The target is a DUF7674 domain-containing protein from Hymenobacter.

Target sequence: MTSALVFQPDEYYPTISTKLLAAVPEFVTVFDVDDPADIYLVIGEFSRFLIASHTNPTLFQRCMDFINKSFELGGQETQDMLWVQVFESVDDHKEVLPQFASHLSPYIRTLFEAYQQACIETRNRFLKQGQ

Starting nanobody, numbered sequentially along the chain: QVQLVESGGGLVQVGGSLRLSCVVSGSDRFLLLMGWYRQAPGKRREMVADIFFLGIPRYAGSVKGRFTISRDNAKKTSYLQMNNVKPEDTGVYYCRLLQSGTYWGQGTQVTVSS

Co-folded model of the target and the binder:
Amino acid sequence: MTSALVFQPDEYYPTISTKLLAAVPEFVTVFDVDDPADIYLVIGEFSRFLIASHTNPTLFQRCMDFINKSFELGGQETQDMLWVQVFESVDDHKEVLPQFASHLSPYIRTLFEAYQQACIETRNRFLKQGQ
Amino acid sequence: QVQLVESGGGLVQVGGSLRLSCVVSGSDRFLLLMGWYRQAPGKRREMVADIFFLGIPRYAGSVKGRFTISRDNAKKTSYLQMNNVKPEDTGVYYCRLLQSGTYWGQGTQVTVSS
Repeated sequence: MTSALVFQPDEYYPTISTKLLAAVPEFVTVFDVDDPADIYLVIGEFSRFLIASHTNPTLFQRCMDFINKSFELGGQETQDMLWVQVFESVDDHKEVLPQFASHLSPYIRTLFEAYQQACIETRNRFLKQGQ
Repeated sequence: QVQLVESGGGLVQVGGSLRLSCVVSGSDRFLLLMGWYRQAPGKRREMVADIFFLGIPRYAGSVKGRFTISRDNAKKTSYLQMNNVKPEDTGVYYCRLLQSGTYWGQGTQVTVSS
């Protein structure tokens, strides 16, 4: 096992738009991106769709299944993108946050909880130092 | 206004060392991924190293074993320690922050001379 990672191409990453539309065909009704190969833009829109879908348990579950699977099967580019476009975005929406966290696979949930704790500690330090 | 300020660039002899710093200001959020990219004249900007919030670094193959990235979360600073530098390390080094978007610094020049 290596202690540091060398950047490796993520062959899963360019397939994300296709996989998303197959897994969550409802997303096509809000898919307003001219270039579906721009994964950050596509998943940015999907993040808004996911948050809006939180009152539809069946749809929300399928959205979360896609996220969990993509994190598991994707490489570093995929995981980095999911952090920025999904995990950070949802962390700003407290009304969805418990539902989102409960649908994360155990390993991903552990990472997300560590992130949330780091955010809390960072915010506390910032407020104590004065803005 | 999130701002990234690089420092520490300059002239360095082949086989020498240089330490770059990038300070992030204007954010009250935890910094997810901090990194360094570089651009040589006439080439595209390429990834050099980055470091995830859990402290796990990643390196381009061309710099692994010579460069070390680290971060100080309390100071909102990332560091790139460049050891055993080579002529191909010459370029403008950009700090990158990945947090709800991509932010770049202004760049700092590193020139490796023989």

All structures and binding outcomes below are predictions from a model of the interface, not measurements.

## Candidate 1: L33I

Evaluating L33I suggests better binding to the target. In CDR1, leucine only grazes the target's D80, whereas isoleucine rests against it. Branching closer to the backbone probably fills the space beside this helical residue more snugly. The candidate becomes the template for further mutations.

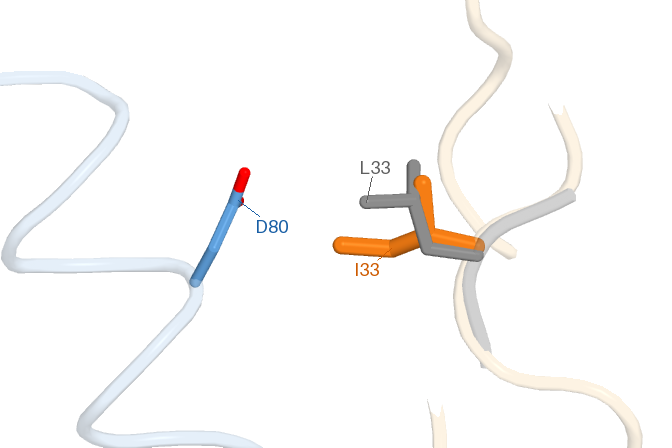
L33I beside target D80, with the old side chain in gray, the new one in orange and the target's residues in blue. Each close-up shows one of several predicted models, with close polar atoms joined by dashes; the text goes by what most predictions agree on, which may be fewer bonds.

## Candidate 2: F30V+S100R

With F30V+S100R in place, the binder is predicted to bind more tightly. In CDR1, valine keeps phenylalanine's contacts with target Y115, A118 and C119 but gives up T122, while the binder's F53 now reaches A118. In CDR3, arginine retains the backbone hydrogen bond to target E88 and adds a salt bridge to D92. This comparison alone cannot divide the credit. Both mutations enter the template.

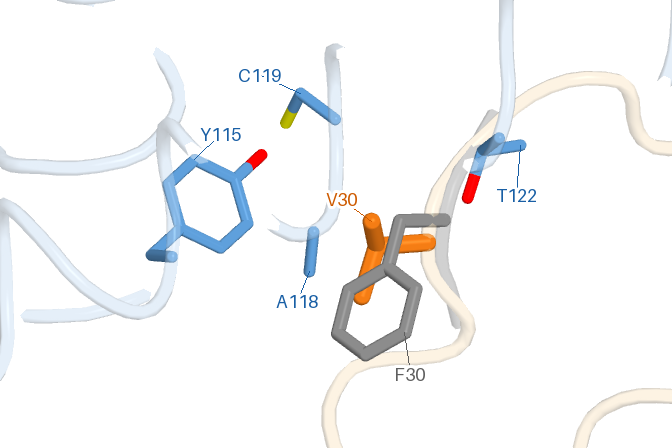
F30V with target Y115, A118, C119 and T122.

## Candidate 3: R100S

Checked computationally, R100S looks like a wash. The restored serine only brushes target V84 and E88, losing arginine's hydrogen bonds and its salt bridge to D92. Since this candidate retains F30V, the previous gain probably comes from valine's fit against the target helix. The template keeps R100.

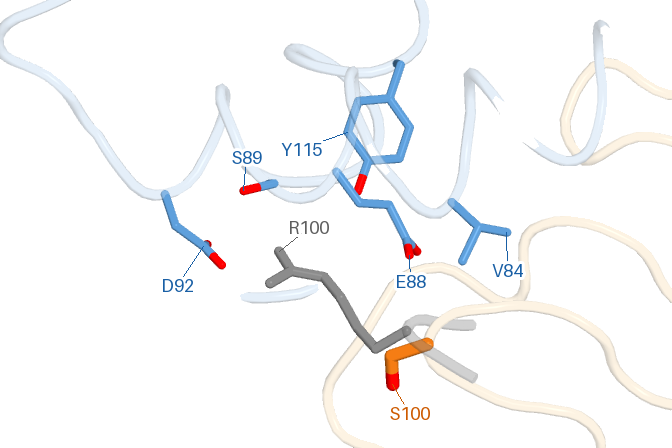
R100S with target V84, E88, S89, D92 and Y115.

## Candidate 4: L32M+L54P

Modeling L32M+L54P suggests much poorer binding. In the template, L32 of CDR1 lies against target W83 and Y115, and L54 of CDR2 against A114. The candidate cannot be placed reliably on the target, so its contacts are unknown. Methionine is more flexible than leucine and proline constrains the backbone, but neither can be blamed individually. Both leucines stay.

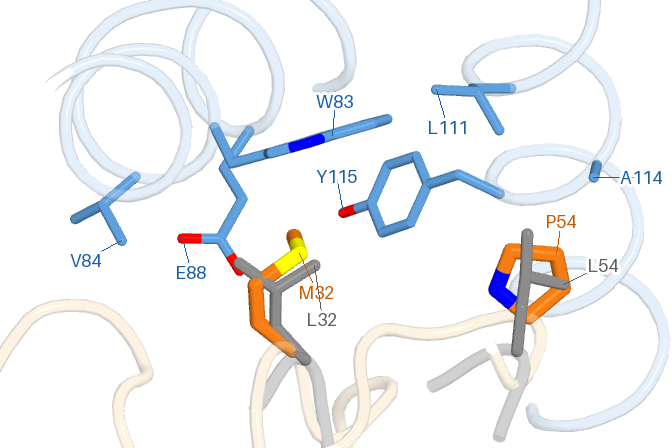
L32M+L54P with target W83, V84, E88, L111, A114 and Y115.

## Candidate 5: R29S

Once it carries R29S, the binder is expected to bind more loosely. The CDR1 arginine forms a salt bridge with target D92, whereas the short, neutral serine merely skims T122. The binder's P57 also loses its contacts with target A4 and L5. Reach and positive charge appear useful here, and R29 is retained.

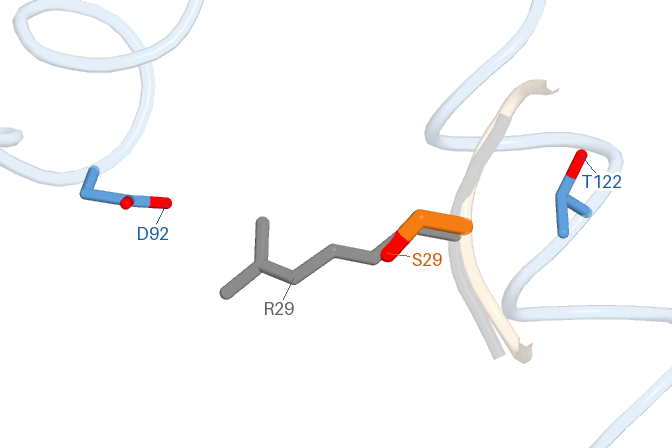
R29S with target D92 and T122.

## Candidate 6: F52N

In silico, F52N looks like an upgrade. This CDR2 position trades aromatic contact with target W83 for a hydrogen bond to D80, whose carboxylate suits asparagine's amide.

The interface also adjusts elsewhere. Binder D28 and R29 gain salt bridges to target R123 and E88, respectively, and binder I56 meets Q76. Meanwhile, binder L32, M47 and F53 lose their respective contacts with W83, F7 and A114. The benefit may come from this whole rearrangement as much as from the new hydrogen bond. N52 joins the template.

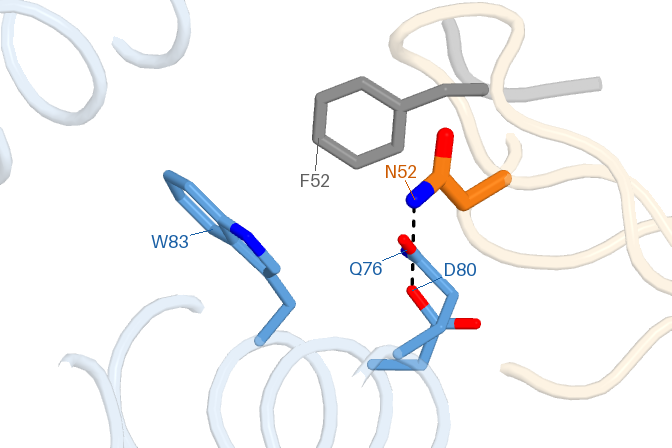
F52N with target Q76, D80 and W83.

## Candidate 7: D28E

The prediction for D28E is poorer binding. Both acids at this CDR1 position pair with target R123 and lie against F126, so the local contacts do not explain the loss. The longer side chain may nudge the binder: N52 loses its hydrogen bond to target D80 and I56 leaves Q76, although binder R58 gains a salt bridge to D80. The template keeps D28.

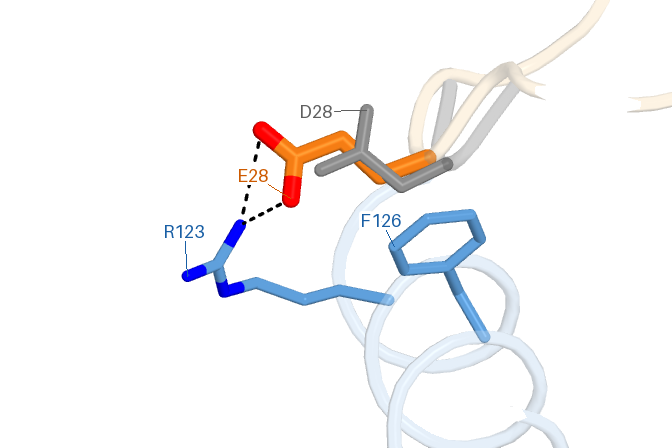
D28E with target R123 and F126.

## Candidate 8: Y59T

With Y59T, the binder is predicted to bind far more loosely. The CDR2 tyrosine has only slight contact with target L5 and F7, while threonine forms backbone hydrogen bonds with both. However, the binder loses the D28 salt bridge to target R123, the N52 hydrogen bond to D80 and the I56 contact with Q76. Gains near the target's N-terminus apparently fail to offset losses on its helices. Y59 stays.

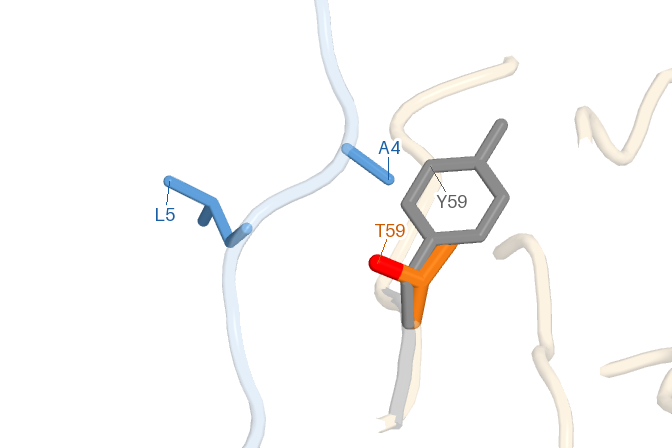
Y59T with target A4 and L5, the old binder superimposed on the new pose.

## Candidate 9: S27V

Assessed in the model, S27V looks like a downgrade. Serine and valine both just graze target F126, so the added hydrophobic bulk in CDR1 buys no packing. Binder N52 and I56 again lose their contacts with target D80 and Q76, while R58 pairs with D80. Valine may alter the loop's preferred shape, though the cause is uncertain. S27 is kept.

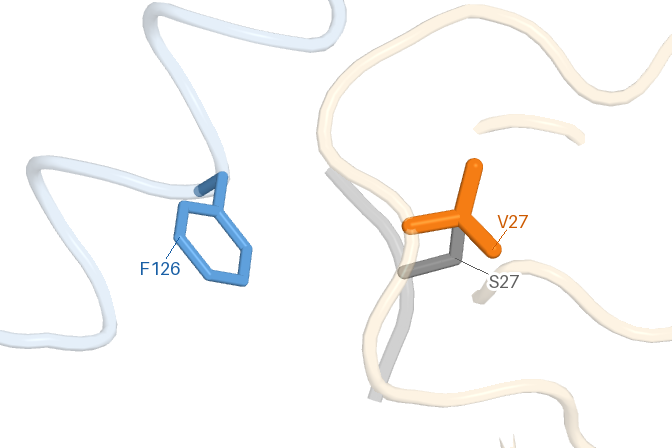
S27V beside target F126.

## Candidate 10: I33Y

Evaluating I33Y suggests much poorer binding. Isoleucine sits against target D80, but tyrosine hardly reaches it, and the binder shifts on the target. Binder R29 loses its salt bridge to E88, N52 loses its hydrogen bond to D80, and L32 moves from V84 to W83. The ring is probably too large for this space. I33 remains.

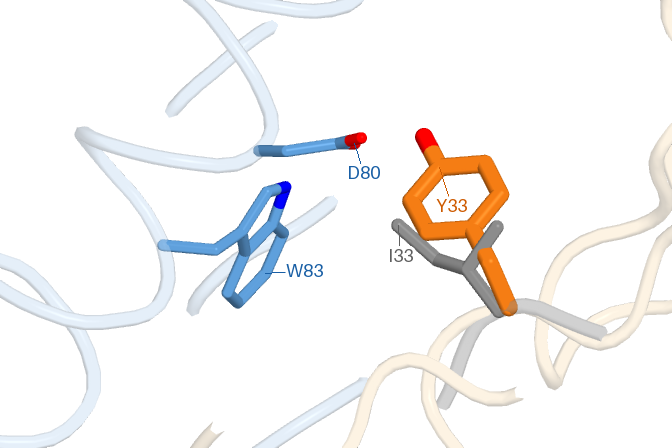
I33Y with target D80 and W83, the old binder superimposed on the new pose.

## Candidate 11: I33K

Once I33K is introduced, binding is expected to weaken. Lysine replaces isoleucine's packing with a salt bridge to target D80, but binder D28 and R29 lose their bridges to R123 and D92. Taken with leucine and tyrosine, this suggests that a compact, branched shape matters more here than complementary charge. The template keeps I33.

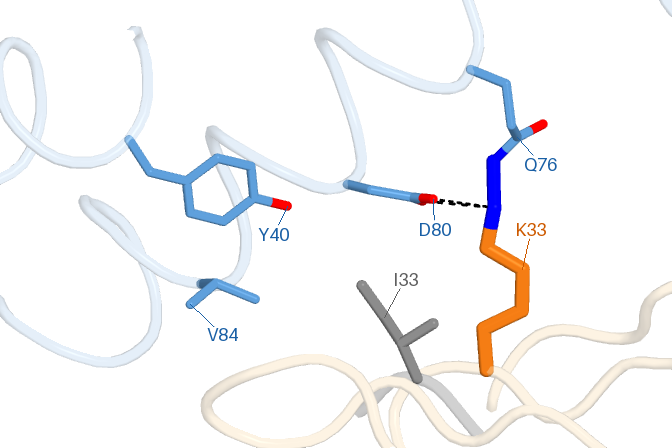
I33K with target Y40, Q76, D80 and V84.

## Candidate 12: G26S

Checked computationally, G26S looks like a step down. Neither residue does more than brush target F126, yet binder R29, N52 and I56 lose their respective interactions with E88, D80 and Q76. Glycine permits backbone angles that serine disfavors, which may help CDR1 settle into place. G26 is retained.

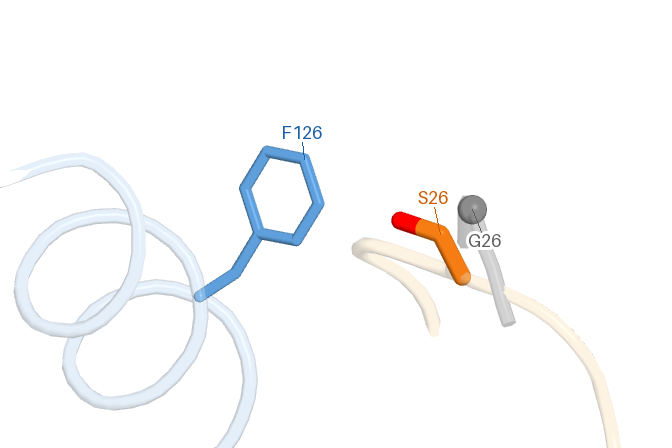
G26S beside target F126.

## Candidate 13: R29H

Modeling R29H suggests poorer binding. In this template, arginine bridges both E88 and D92 of the target. Histidine, shorter and mostly neutral, makes only glancing contact with T122, and the binder shifts, drawing I33 away from target D80. As with serine, the likely problem is the loss of a long, positive side chain. R29 stays.

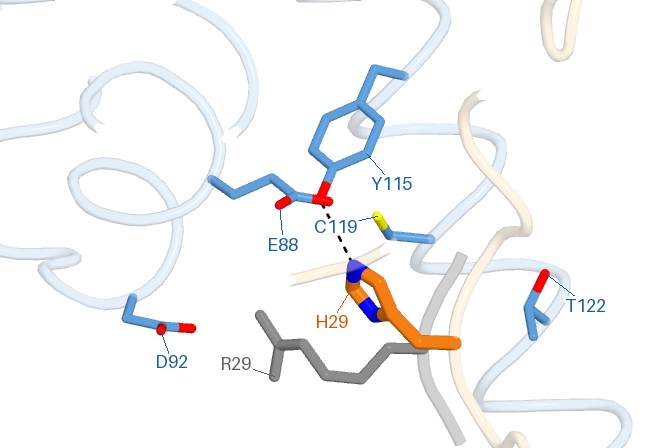
R29H with target E88, D92, Y115, C119 and T122.

## Candidate 14: L32Y

Carrying L32Y, the binder is predicted to bind much more loosely. Leucine now lies against target V84 and E88, whereas tyrosine turns to W83 and Y115. Binder F53 loses W83 and meets L111 and A114, while R29 loses its bridge to E88 and N52 its hydrogen bond to D80. The larger ring seems to crowd its neighbors out of position. L32 is kept.

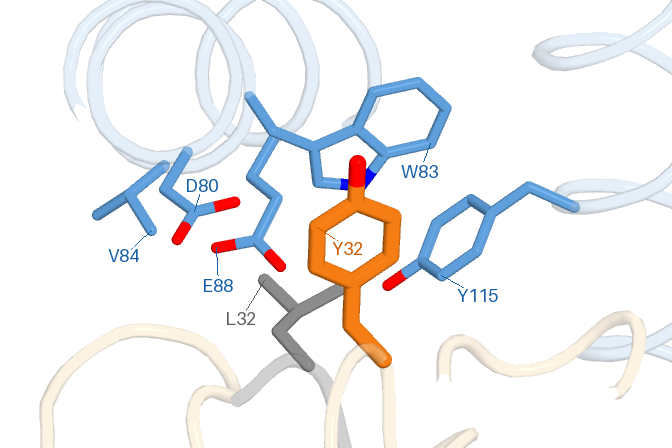
L32Y with target D80, W83, V84, E88 and Y115.

## Candidate 15: R100W

In silico, R100W looks like a large downgrade. Arginine's salt bridges to target E88 and D92 give way to faint contact with V84 and E88. Lost charge is unlikely to be the whole explanation, because serine was tolerated on an earlier template. More plausibly, a bulky, rigid indole fits poorly beside this acidic surface. R100 remains.

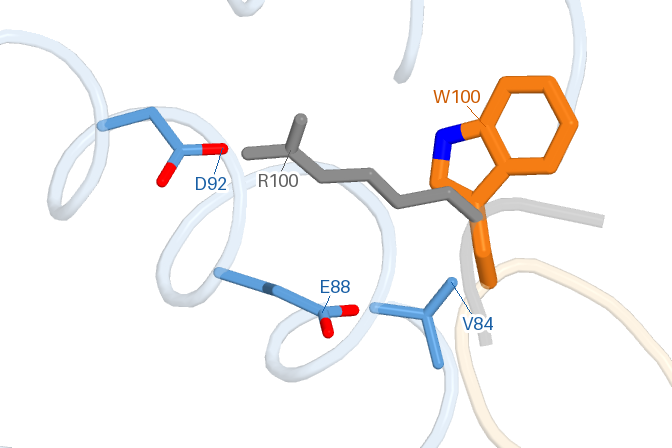
R100W with target V84, E88 and D92.

## Candidate 16: I56L

The prediction for I56L is better binding. In CDR2, isoleucine rests against target Q76, while leucine hydrogen-bonds to it through the backbone. Binder R58 loses contact with target F7. Moving the side-chain branch outward may let the backbone approach Q76 more favorably. L56 enters the template.

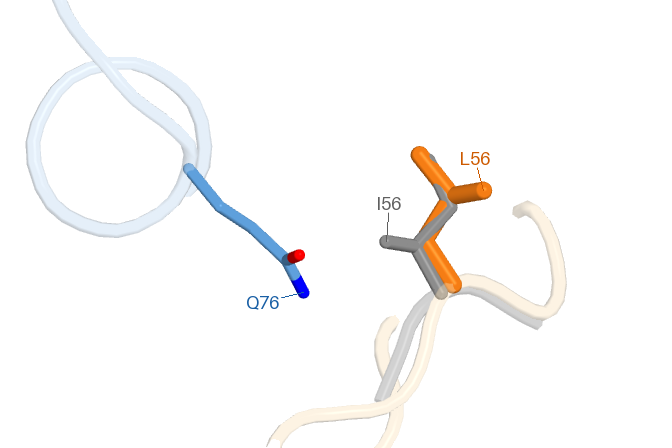
I56L beside target Q76.

## Candidate 17: T102S

With T102S, the binder is expected to bind about as before. Neither residue at this CDR3 position makes lasting contact with the target, so removing a methyl group plausibly matters little. The template keeps T102.

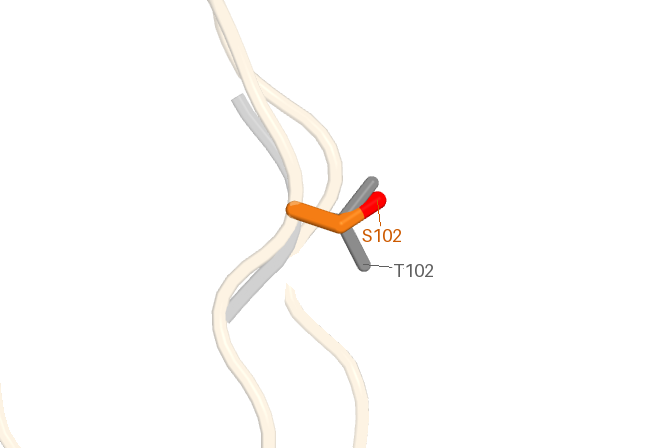
T102S, with no target residue close enough to be drawn.

## Candidate 18: V30Y+N52Y

Assessed in the model, V30Y+N52Y looks like a major downgrade. The template's V30 fits against target Y115, A118 and C119, and its N52 hydrogen-bonds to D80. With two tyrosines, no dependable binding arrangement emerges. Crowding is plausible, since both positions did better after losing a phenylalanine, but the two effects cannot be separated. Neither mutation is kept.

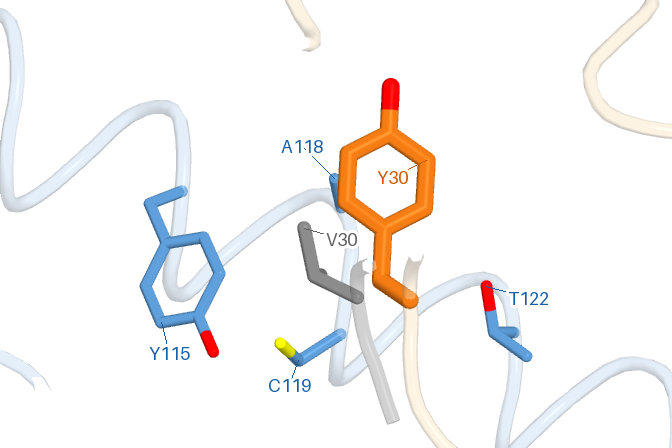
V30Y with target Y115, A118, C119 and T122.

## The resulting design

The best design is candidate 16, which carries F30V+L33I+F52N+I56L+S100R. It is predicted to bind far better than the starting nanobody, and its interface is modeled with confidence.

Final sequence: QVQLVESGGGLVQVGGSLRLSCVVSGSDRVLLIMGWYRQAPGKRREMVADINFLGLPRYAGSVKGRFTISRDNAKKTSYLQMNNVKPEDTGVYYCRLLQRGTYWGQGTQVTVSS

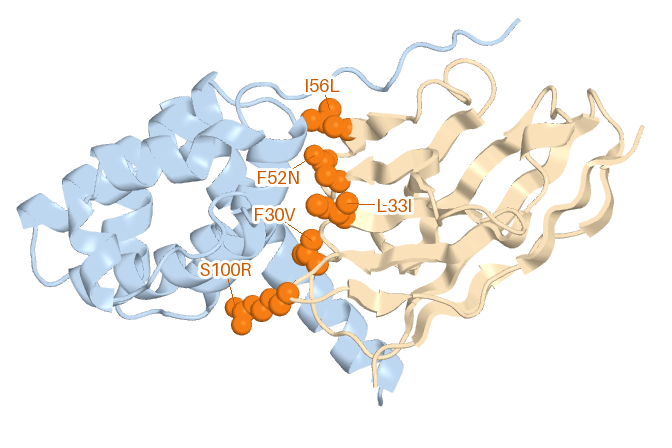
The whole final complex, with the target in pale blue, the binder in pale orange and side chains that differ from the start as orange spheres.

## What the target wants from a binder

The predictions favor a binder that matches the charges on the target's helices and meets the surface between them with modestly sized side chains. CDR1 carries much of this interface. It needs a short acid at position 28 for target R123 and F126, and an arginine at 29 for E88 and D92. Aliphatic residues do best alongside: V30 against target Y115, A118 and C119, L32 against V84 and E88, and I33 against D80 and V84.

In CDR2, the models favor a small amide at 52 to hydrogen-bond with target D80, and leucine at 56, whose backbone bonds to Q76. Binder F53 supplies aromatic contact with W83 and Y115, though it is never varied. In CDR3, Q99, also untested, hydrogen-bonds to target E88. Position 100 can pair with D92 through arginine, but serine does about as well where tested.

The predictions argue against large aromatics at binder positions 32, 33 and 100, and probably at 30 and 52. They also favor leaving G26, S27 and Y59 alone, despite their slight direct contact. A new salt bridge or backbone hydrogen bond is not enough in itself: in these models, it can come at the cost of the existing contacts with target D80, D92 or R123.